# Substitutions in an antibody against a DUF1653 protein

The surface this antibody covers is a patch of strands and loops, with a little helix, on a DUF1653 domain-containing protein. It mixes aromatic rings with acidic and basic side chains.

Target: MEEIQLGIYRHYKGKEYEVLGVAHHSETLEELVVYRALYKSDDFGENALWVRPLTMFNESVQVEGKAVPRFQFISKR

Starting antibody Fv: VH: EVKLLESGGGLVQPGGSLKLSCAASGFTVEYSIMNWVRQAPGKGLEWIGEIIAVRGKKNYTPSLKDKFIISRDNAKNTLYLQMIKVRSEDTALYYCVRTLDEQVPGFSWGQGTLVTVSA VL: QAVVTQESALTTSPGETVTLTCRSSTGAVTMSNGANWVQEKPDHLFTGLIGGTFYRHPGVPARFSGSLIGDKAALTITGAQTEDEAIYFCALDYGVHWVFGGGTKLTVL

Folding the sequences together gives this model.
């Protein structure tokens, strides 16, 4: 079971989010990270809520030959 | 209304340099992911690179890394593409492209500016 | 390096359903690849259709939909129209760079 630290994260493309918790998909039981954008999106509004499978949230991406987190923990609230 | 207007294309000799501009309106360039994409005559699309929001880190197609420099002027809300030591294969339409959101990356396209590399 | 492969050409008729596919040389296409679909019309007019695999851009007709089918991304046009005759490109995100496919020329007869 993967755990996630609640608080502020930075996406590797630069924007920041607040992780609010982990939810379960009601039919599949898949764990989904619930997080809130800390920015206004012209397309999705201010502070839009997002969900992403826990495994995808915790993925690394290759940046100039180095693995970096897709979402980097920055701070608690 | 989002608008992207490229300019600065034209005729350039092999080995020369050229700086393309993309004037943006309807959104803030500094807080957006901005991209350059090109299409050579009779060819498909090639993603050149991006400059990411706020911190401005640049990512390029690996084979193109030393040929192009992406930059922006946040005060002018403008994206730039500096072309270095151009070759004939760099002849293409060059497009300014905005990524909608990093969570759902969709593309909004400019009209393109033509660069012709000819002796 | 990753190669993104599309059908070179497809032919359909008005009212038919047609599906274009987008394959990655590195393995199955997933949600992490953020598949994008872009329409090219004469002369070199590009319009974004689908982003993030499923997201239809505002103003794009509802007949266009994005999906994952097997190990590929797909663009489906349900009830093709003559104005849908165009070249369609997909793009896949590989972390720090995007790769475009070669494009599919769709003919609507």
């Amino acid at each position: 079971m993967e755990e996630i630290q609640l608080g502020i994260y930075r996406h590797y493309k630069g924007k920041e989010y607040e992780v609010l918790g982990v939810a379960h998909h009601s039919e599949t039981l898949e764990e989904l990270v619930v997080y809130r954008a800390l920015y206004k999106s012209d397309d999705f509004g201010e502070n839009a809520l997002w969900v992403r499978p826990l495994t995808m949230f915790n993925e690394s991406v290759q940046v100039e030959g180095k693995a970096v987190p897709r979402f980097q923990f920055i701070s608690k609230r | 209304e989002v608008k992207l207007l490229e300019s600065g294309g034209g005729l350039v000799q092999p080995g020369g340099s050229l700086k393309l501009s993309c004037a943006a309106s309807g959104f803030t360039v500094e807080y957006s992911i901005m991209n350059w994409v090109r299409q050579a005559p009779g060819k498909g699309l090639e993603w050149i690179g991006e400059i990411i929001a706020v911190r401005g880190k640049k990512n390029y197609t690996p084979s193109l890394k030393d040929k192009f420099i992406i930059s922006r002027d946040n005060a002018k809300n403008t994206l730039y593409l500096q072309m270095i030591k151009v070759r004939s294969e760099d002849t293409a339409l060059y497009y300014c492209v905005r990524t909608l959101d990093e969570q759902v990356p969709g593309f909004s396209w400019g009209q393109g500016t033509l660069v012709t590399v000819s002796a | 390096q990753a190669v993104v492969t599309q059908e070179s050409a497809l032919t359909t008729s008005p009212g038919e359903t047609v599906t274009l596919t987008c394959r990655s040389s590195t393995g199955a296409v997933t949600m992490s690849n953020g598949a994008n679909w872009v329409q090219e019309k004469p002369d070199h007019l590009f319009t974004g259709l689908i982003g993030g695999t499923f997201y239809r851009h505002p103003g794009v007709p509802a007949r266009f939909s994005g999906s994952l089918i097997g190990d590929k991304a797909a663009l489906t046009i349900t009830g093709a129209q003559t104005e849908d005759e165009a070249i369609y490109f997909c793009a896949l995100d590989y972390g720090v760079h995007w790769v475009f496919g070669g494009g599919t020329k769709l003919t609507v007869l």

Every structure and binding outcome here comes from prediction rather than experiment. The prefixes H: and L: mark the antibody's heavy and light chains, and unprefixed residues belong to the target. Numbering runs sequentially along each chain. Each trial is compared with the parent sequence, the best design so far.

## H:D101K

What happens when this CDR-H3 aspartate becomes lysine? H:D101K is predicted to weaken binding sharply. H:Asp101 hydrogen-bonds to Tyr39 and lies against Phe44, whereas the lysine variant cannot be placed reliably on the target. A long, positive side chain probably makes a poor replacement for a short hydrogen-bond acceptor here.

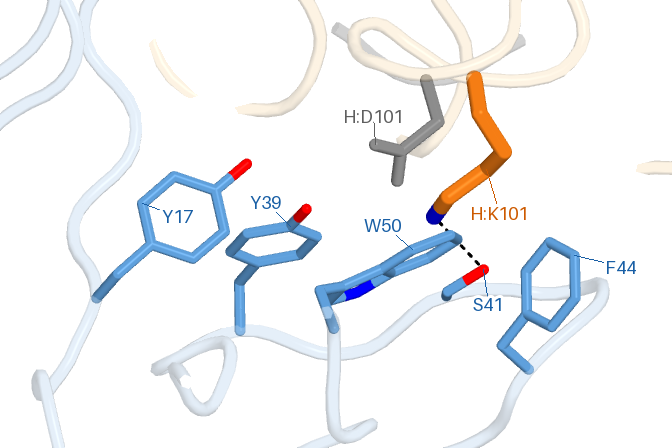
H:D101K near Tyr39 and Phe44, with the old side chain gray, the new one orange and target residues blue. The close-ups each come from a single predicted structure, whose polar contacts are dashed; a bond that most other predictions lack is treated as absent in the text.

## H:I52W

How does tryptophan fare in CDR-H2? H:I52W is predicted to improve binding greatly and joins the parent sequence. Isoleucine only grazes Lys13, while tryptophan rests against both Tyr12 and Lys13. Its broad ring seems to outweigh two lost contacts with Lys13: a salt bridge from H:Glu50 and packing from H:Glu102.

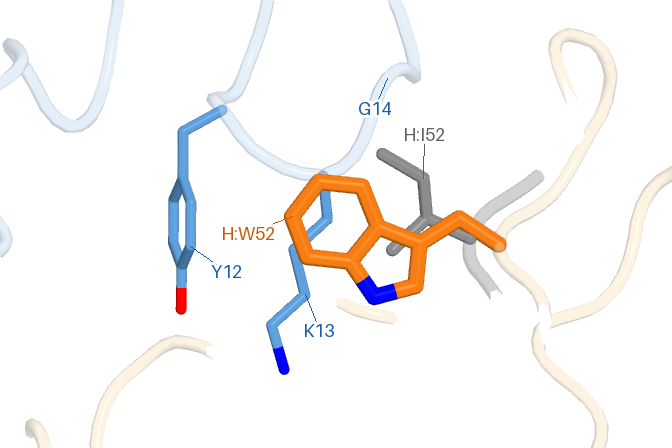
H:I52W beside Tyr12 and Lys13.

## L:G95L

What does leucine do in place of this CDR-L3 glycine? With L:G95L, computed binding goes down. Leucine adds contact with Tyr12 and Val61, but the glycine's backbone hydrogen bond to Tyr12 disappears. The extra hydrophobic surface apparently does not pay for that bond.

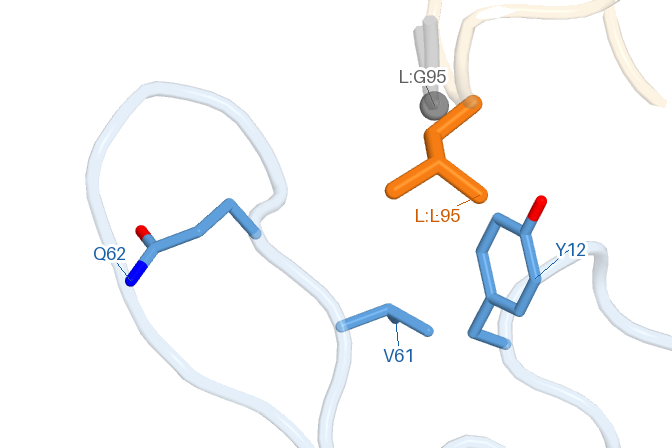
L:G95L with Tyr12 and Val61.

## H:L100F

Does an aromatic ring at this CDR-H3 position matter? H:L100F leaves predicted binding about the same. Phenylalanine keeps the leucine's contact with Asp43 and also reaches Phe44. Touching more of the target brings no clear benefit, so leucine stays.

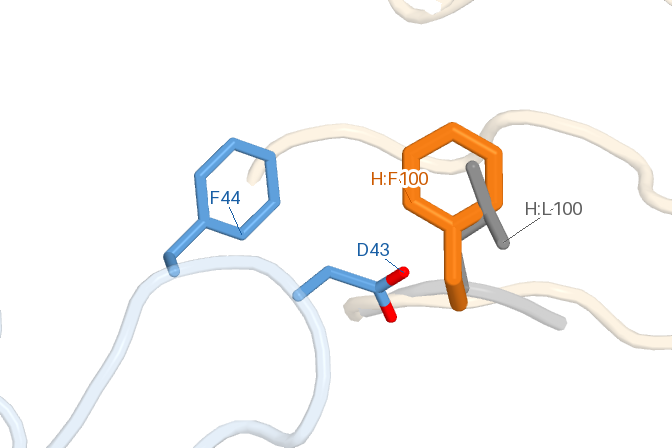
H:L100F next to Asp43 and Phe44.

## L:Y55I/L:Y94I

What if two light-chain tyrosines become isoleucines? L:Y55I/L:Y94I is predicted to bind far worse. L:Tyr55 in CDR-L2 sits against Phe44, and L:Tyr94 in CDR-L3 brushes Gln62. Neither isoleucine holds a contact, and H:Leu100 loses Asp43. Removing the ring beside Phe44 is a plausible cause, but the two substitutions cannot be separated.

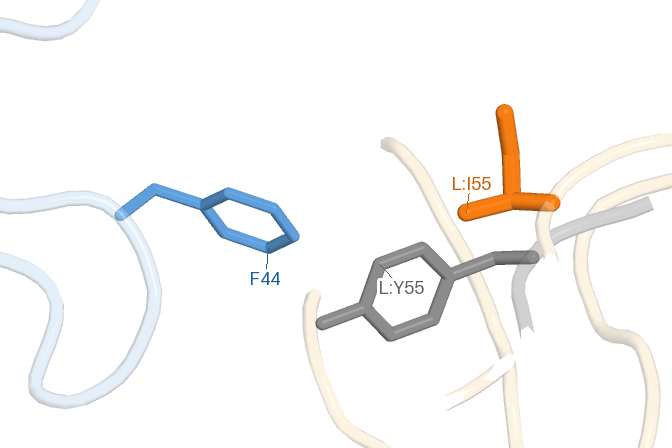
L:Y55I and Phe44.

## H:W52P/H:D101N

How do proline in CDR-H2 and asparagine in CDR-H3 fare together? H:W52P/H:D101N is predicted to impair binding severely. Proline gives up the tryptophan's packing on Tyr12 and scarcely reaches Lys13. Asparagine stays against Phe44 but lacks the hydrogen bonds that aspartate makes to Tyr39 and Ser41 in this parent. Either loss could contribute.

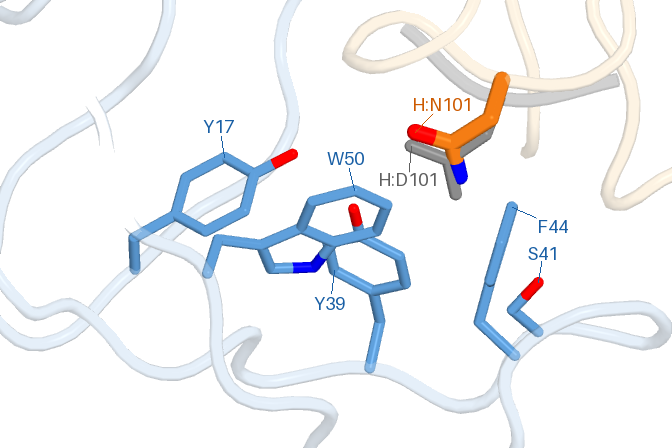
H:D101N near Tyr39, Ser41 and Phe44.

## L:G34Y

What comes of putting tyrosine in place of a CDR-L1 glycine? L:G34Y is predicted to strengthen binding and is carried forward. Glycine makes no lasting contact, whereas tyrosine hydrogen-bonds to Arg52 and Arg70 and leans on Met56. A ring tipped with a hydroxyl seems well suited to methionine and arginine neighbors, even though a few heavy-chain packing contacts are lost.

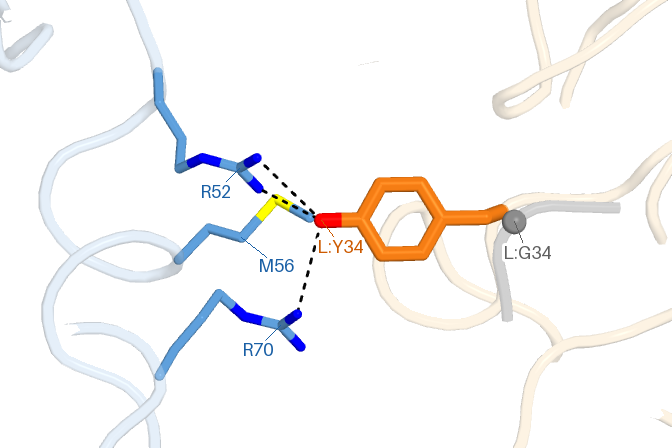
L:G34Y among Arg52, Met56 and Arg70.

## L:G95D

How does aspartate compare with glycine in CDR-L3? Computed binding holds roughly steady with L:G95D, and glycine stays. Aspartate preserves the backbone hydrogen bond to Tyr12, touches Val61 and hydrogen-bonds to the Gln62 backbone. Set beside the leucine trial, this suggests that keeping the Tyr12 bond matters more than adding contacts.

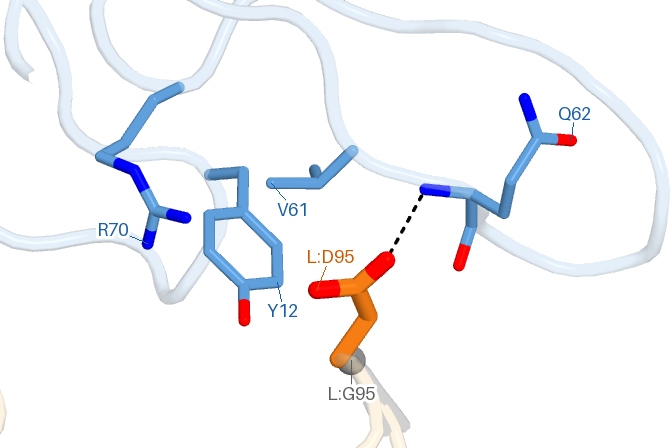
L:G95D with Tyr12, Val61 and Gln62.

## H:T28H/H:R55G

What follows from histidine in CDR-H1 and glycine in CDR-H2? H:T28H/H:R55G is predicted to bind better, and both substitutions enter the parent sequence. Histidine keeps the threonine's backbone hydrogen bond to Asp42 and adds a side-chain hydrogen bond and packing there.

Neither arginine nor glycine at H:55 holds a steady contact, but neighboring H:Val54 now settles against Gly14 and Lys15. Some hydrogen bonds go, including the one from L:Tyr34 to Arg70. The gain could come from either substitution or both.

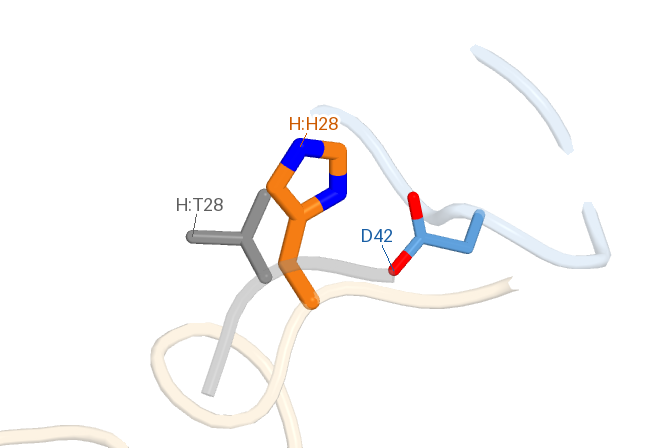
H:T28H beside Asp42.

## H:Y31K/H:V54N

What do lysine in CDR-H1 and asparagine in CDR-H2 change? H:Y31K/H:V54N makes little difference to predicted binding, and neither is kept. Lysine retains the tyrosine's backbone hydrogen bond to Lys15 and adds a salt bridge to Asp42. Asparagine loses the valine's contacts with Gly14 and Lys15. The effects may cancel, or both may be small.

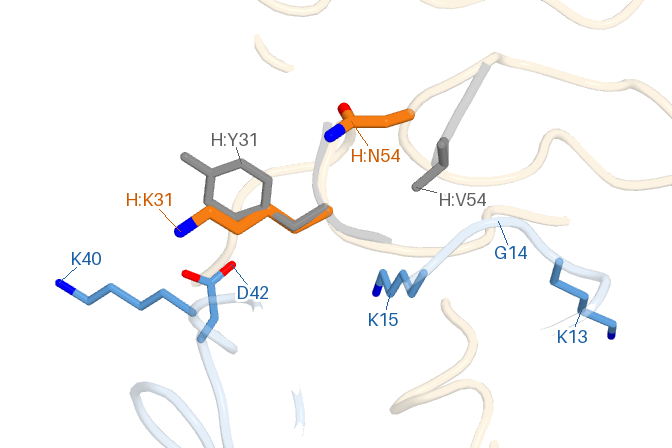
H:Y31K/H:V54N with Gly14, Lys15 and Asp42.

## H:G55D/H:Q103E

How does the interface respond to two added acids? H:G55D/H:Q103E is predicted to weaken binding. Glutamate in CDR-H3 keeps the glutamine's contacts with Tyr17, Tyr35 and Trp50, and its hydrogen bond to Arg52 becomes a salt bridge. Aspartate in CDR-H2 finds no partner, and H:Val54 leaves Gly14 and Lys15. Placing a charge among aromatic rings may be costly, or the aspartate may disturb its loop.

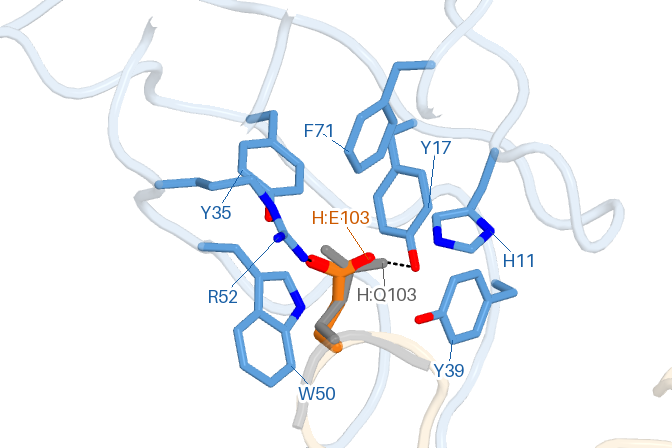
H:Q103E among Tyr17, Tyr35, Trp50 and Arg52.

## H:V104T

Does a hydroxyl matter at this CDR-H3 valine? Predicted binding is essentially unchanged by H:V104T, so valine remains. Both side chains lie against Phe44 and Trp50, suggesting that their shared small, branched shape is enough.

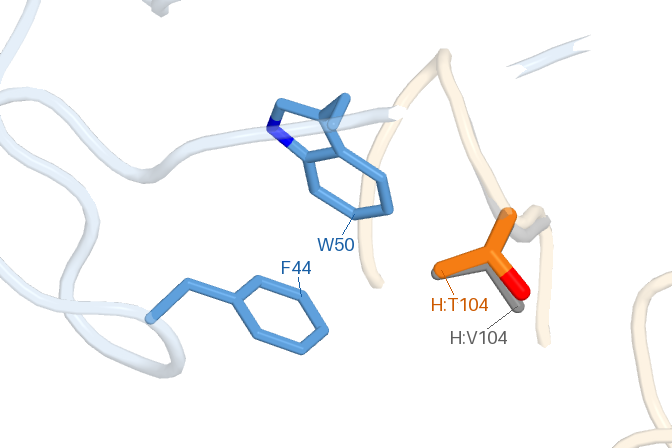
H:V104T against Phe44 and Trp50.

## H:Y31W/H:W52K

What happens with tryptophan in CDR-H1 and lysine in CDR-H2? Computed binding goes down steeply with H:Y31W/H:W52K. H:Trp31 keeps the backbone bond to Lys15 and adds packing on Lys40 and Asp42. H:Lys52 touches Lys13 and hydrogen-bonds to its backbone, but loses Tyr12. Salt bridges to Lys15 and Glu64 also vanish, as does the bond from L:Tyr34 to Arg52. Given the earlier H:I52W trial, losing that ring is the likelier cause, though it is not isolated here.

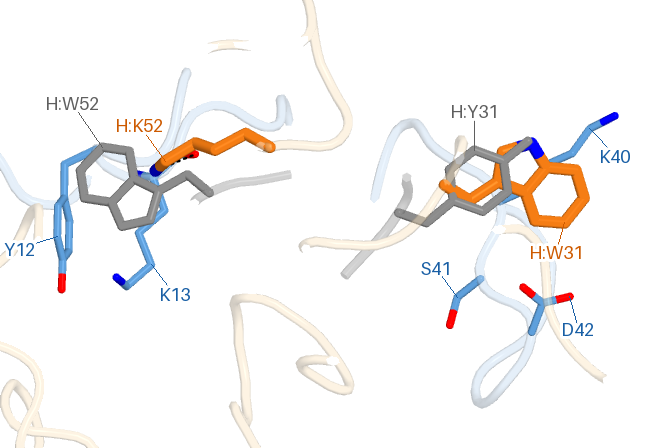
H:Y31W/H:W52K with Tyr12, Lys13, Lys40 and Asp42.

## L:Y34L

How does leucine compare with this CDR-L1 tyrosine? L:Y34L is predicted to impair binding. Leucine maintains neither the hydrogen bond to Arg52 nor the contact with Met56. Since glycine also fails to engage them, the site seems to call for tyrosine's reach and polar tip.

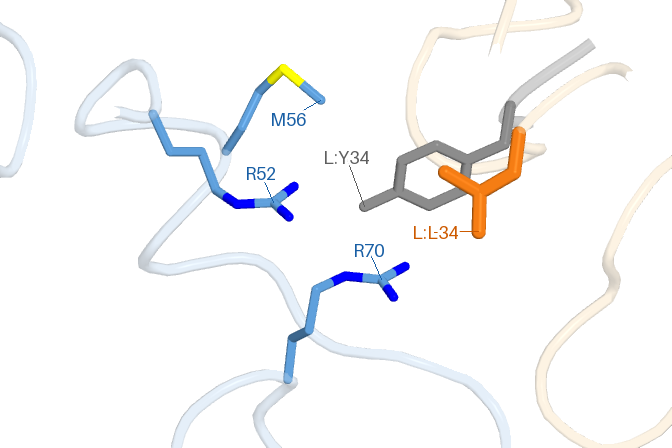
L:Y34L near Arg52 and Met56.

## H:K57N

What is the effect of asparagine at this CDR-H2 lysine? H:K57N is predicted to bind about as well as the parent sequence, which stands. The lysine's salt bridge to Glu64 is lost with nothing in its place. That pair apparently contributes little, perhaps because water competes for both charges.

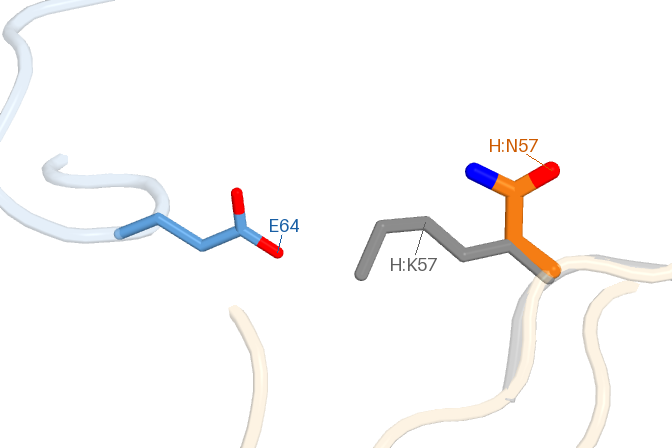
H:K57N and Glu64.

## H:Y31M

How does methionine fare in CDR-H1? H:Y31M barely shifts computed binding and is not adopted. Methionine touches Tyr39 and keeps the tyrosine's backbone hydrogen bond to Lys15. That bond survives every substitution tried here, which may explain the tolerance.

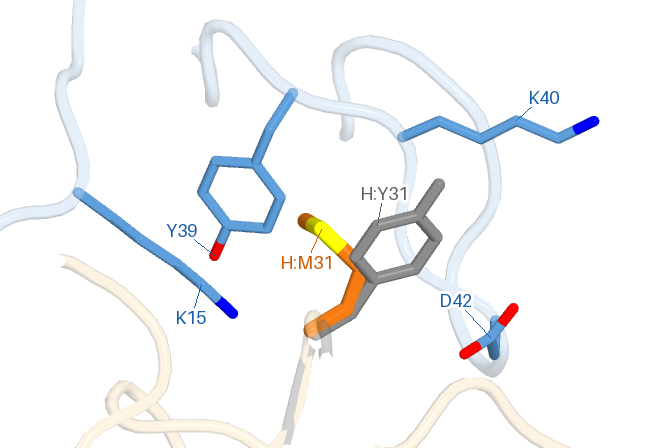
H:Y31M with Lys15 and Tyr39.

## What this target wants from a binder

The best design carries H:T28H/H:I52W/H:R55G/L:G34Y. It is predicted to bind far better than the starting antibody, with a confidently modelled interface.

Final design: VH: EVKLLESGGGLVQPGGSLKLSCAASGFHVEYSIMNWVRQAPGKGLEWIGEIWAVGGKKNYTPSLKDKFIISRDNAKNTLYLQMIKVRSEDTALYYCVRTLDEQVPGFSWGQGTLVTVSA VL: QAVVTQESALTTSPGETVTLTCRSSTGAVTMSNYANWVQEKPDHLFTGLIGGTFYRHPGVPARFSGSLIGDKAALTITGAQTEDEAIYFCALDYGVHWVFGGGTKLTVL

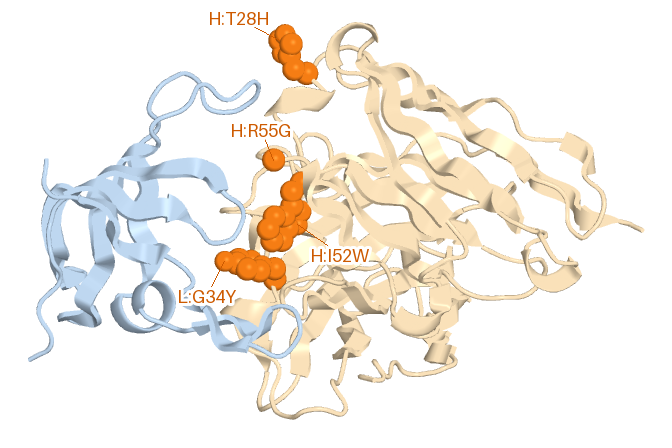
The final complex, with the target pale blue, the binder pale orange and side chains that differ from the start as orange spheres.

The predictions favor aromatic rings at two sites: tryptophan at H:52 against Tyr12 and Lys13, and tyrosine at L:34 reaching Arg52 and Met56. Histidine at H:28, beside Asp42, and glycine at H:55 are favored as a pair.

In CDR-H3, the models support keeping H:Asp101 bonded to Tyr39 and a neutral H:Gln103 among Tyr17, Tyr35, Trp50 and Arg52, although the glutamine is only replaced alongside another change. L:95 needs a residue that preserves the backbone bond to Tyr12, as glycine and aspartate do. There is some latitude at H:31, H:57, H:100 and H:104.

The predictions argue against lysine at H:101, leucine at L:34 or L:95, and removing the ring at H:52. They also disfavor replacing L:Tyr55 and L:Tyr94 together with isoleucine, or adding acids at both H:55 and H:103. An extra salt bridge or packing contact does not by itself ensure better predicted binding.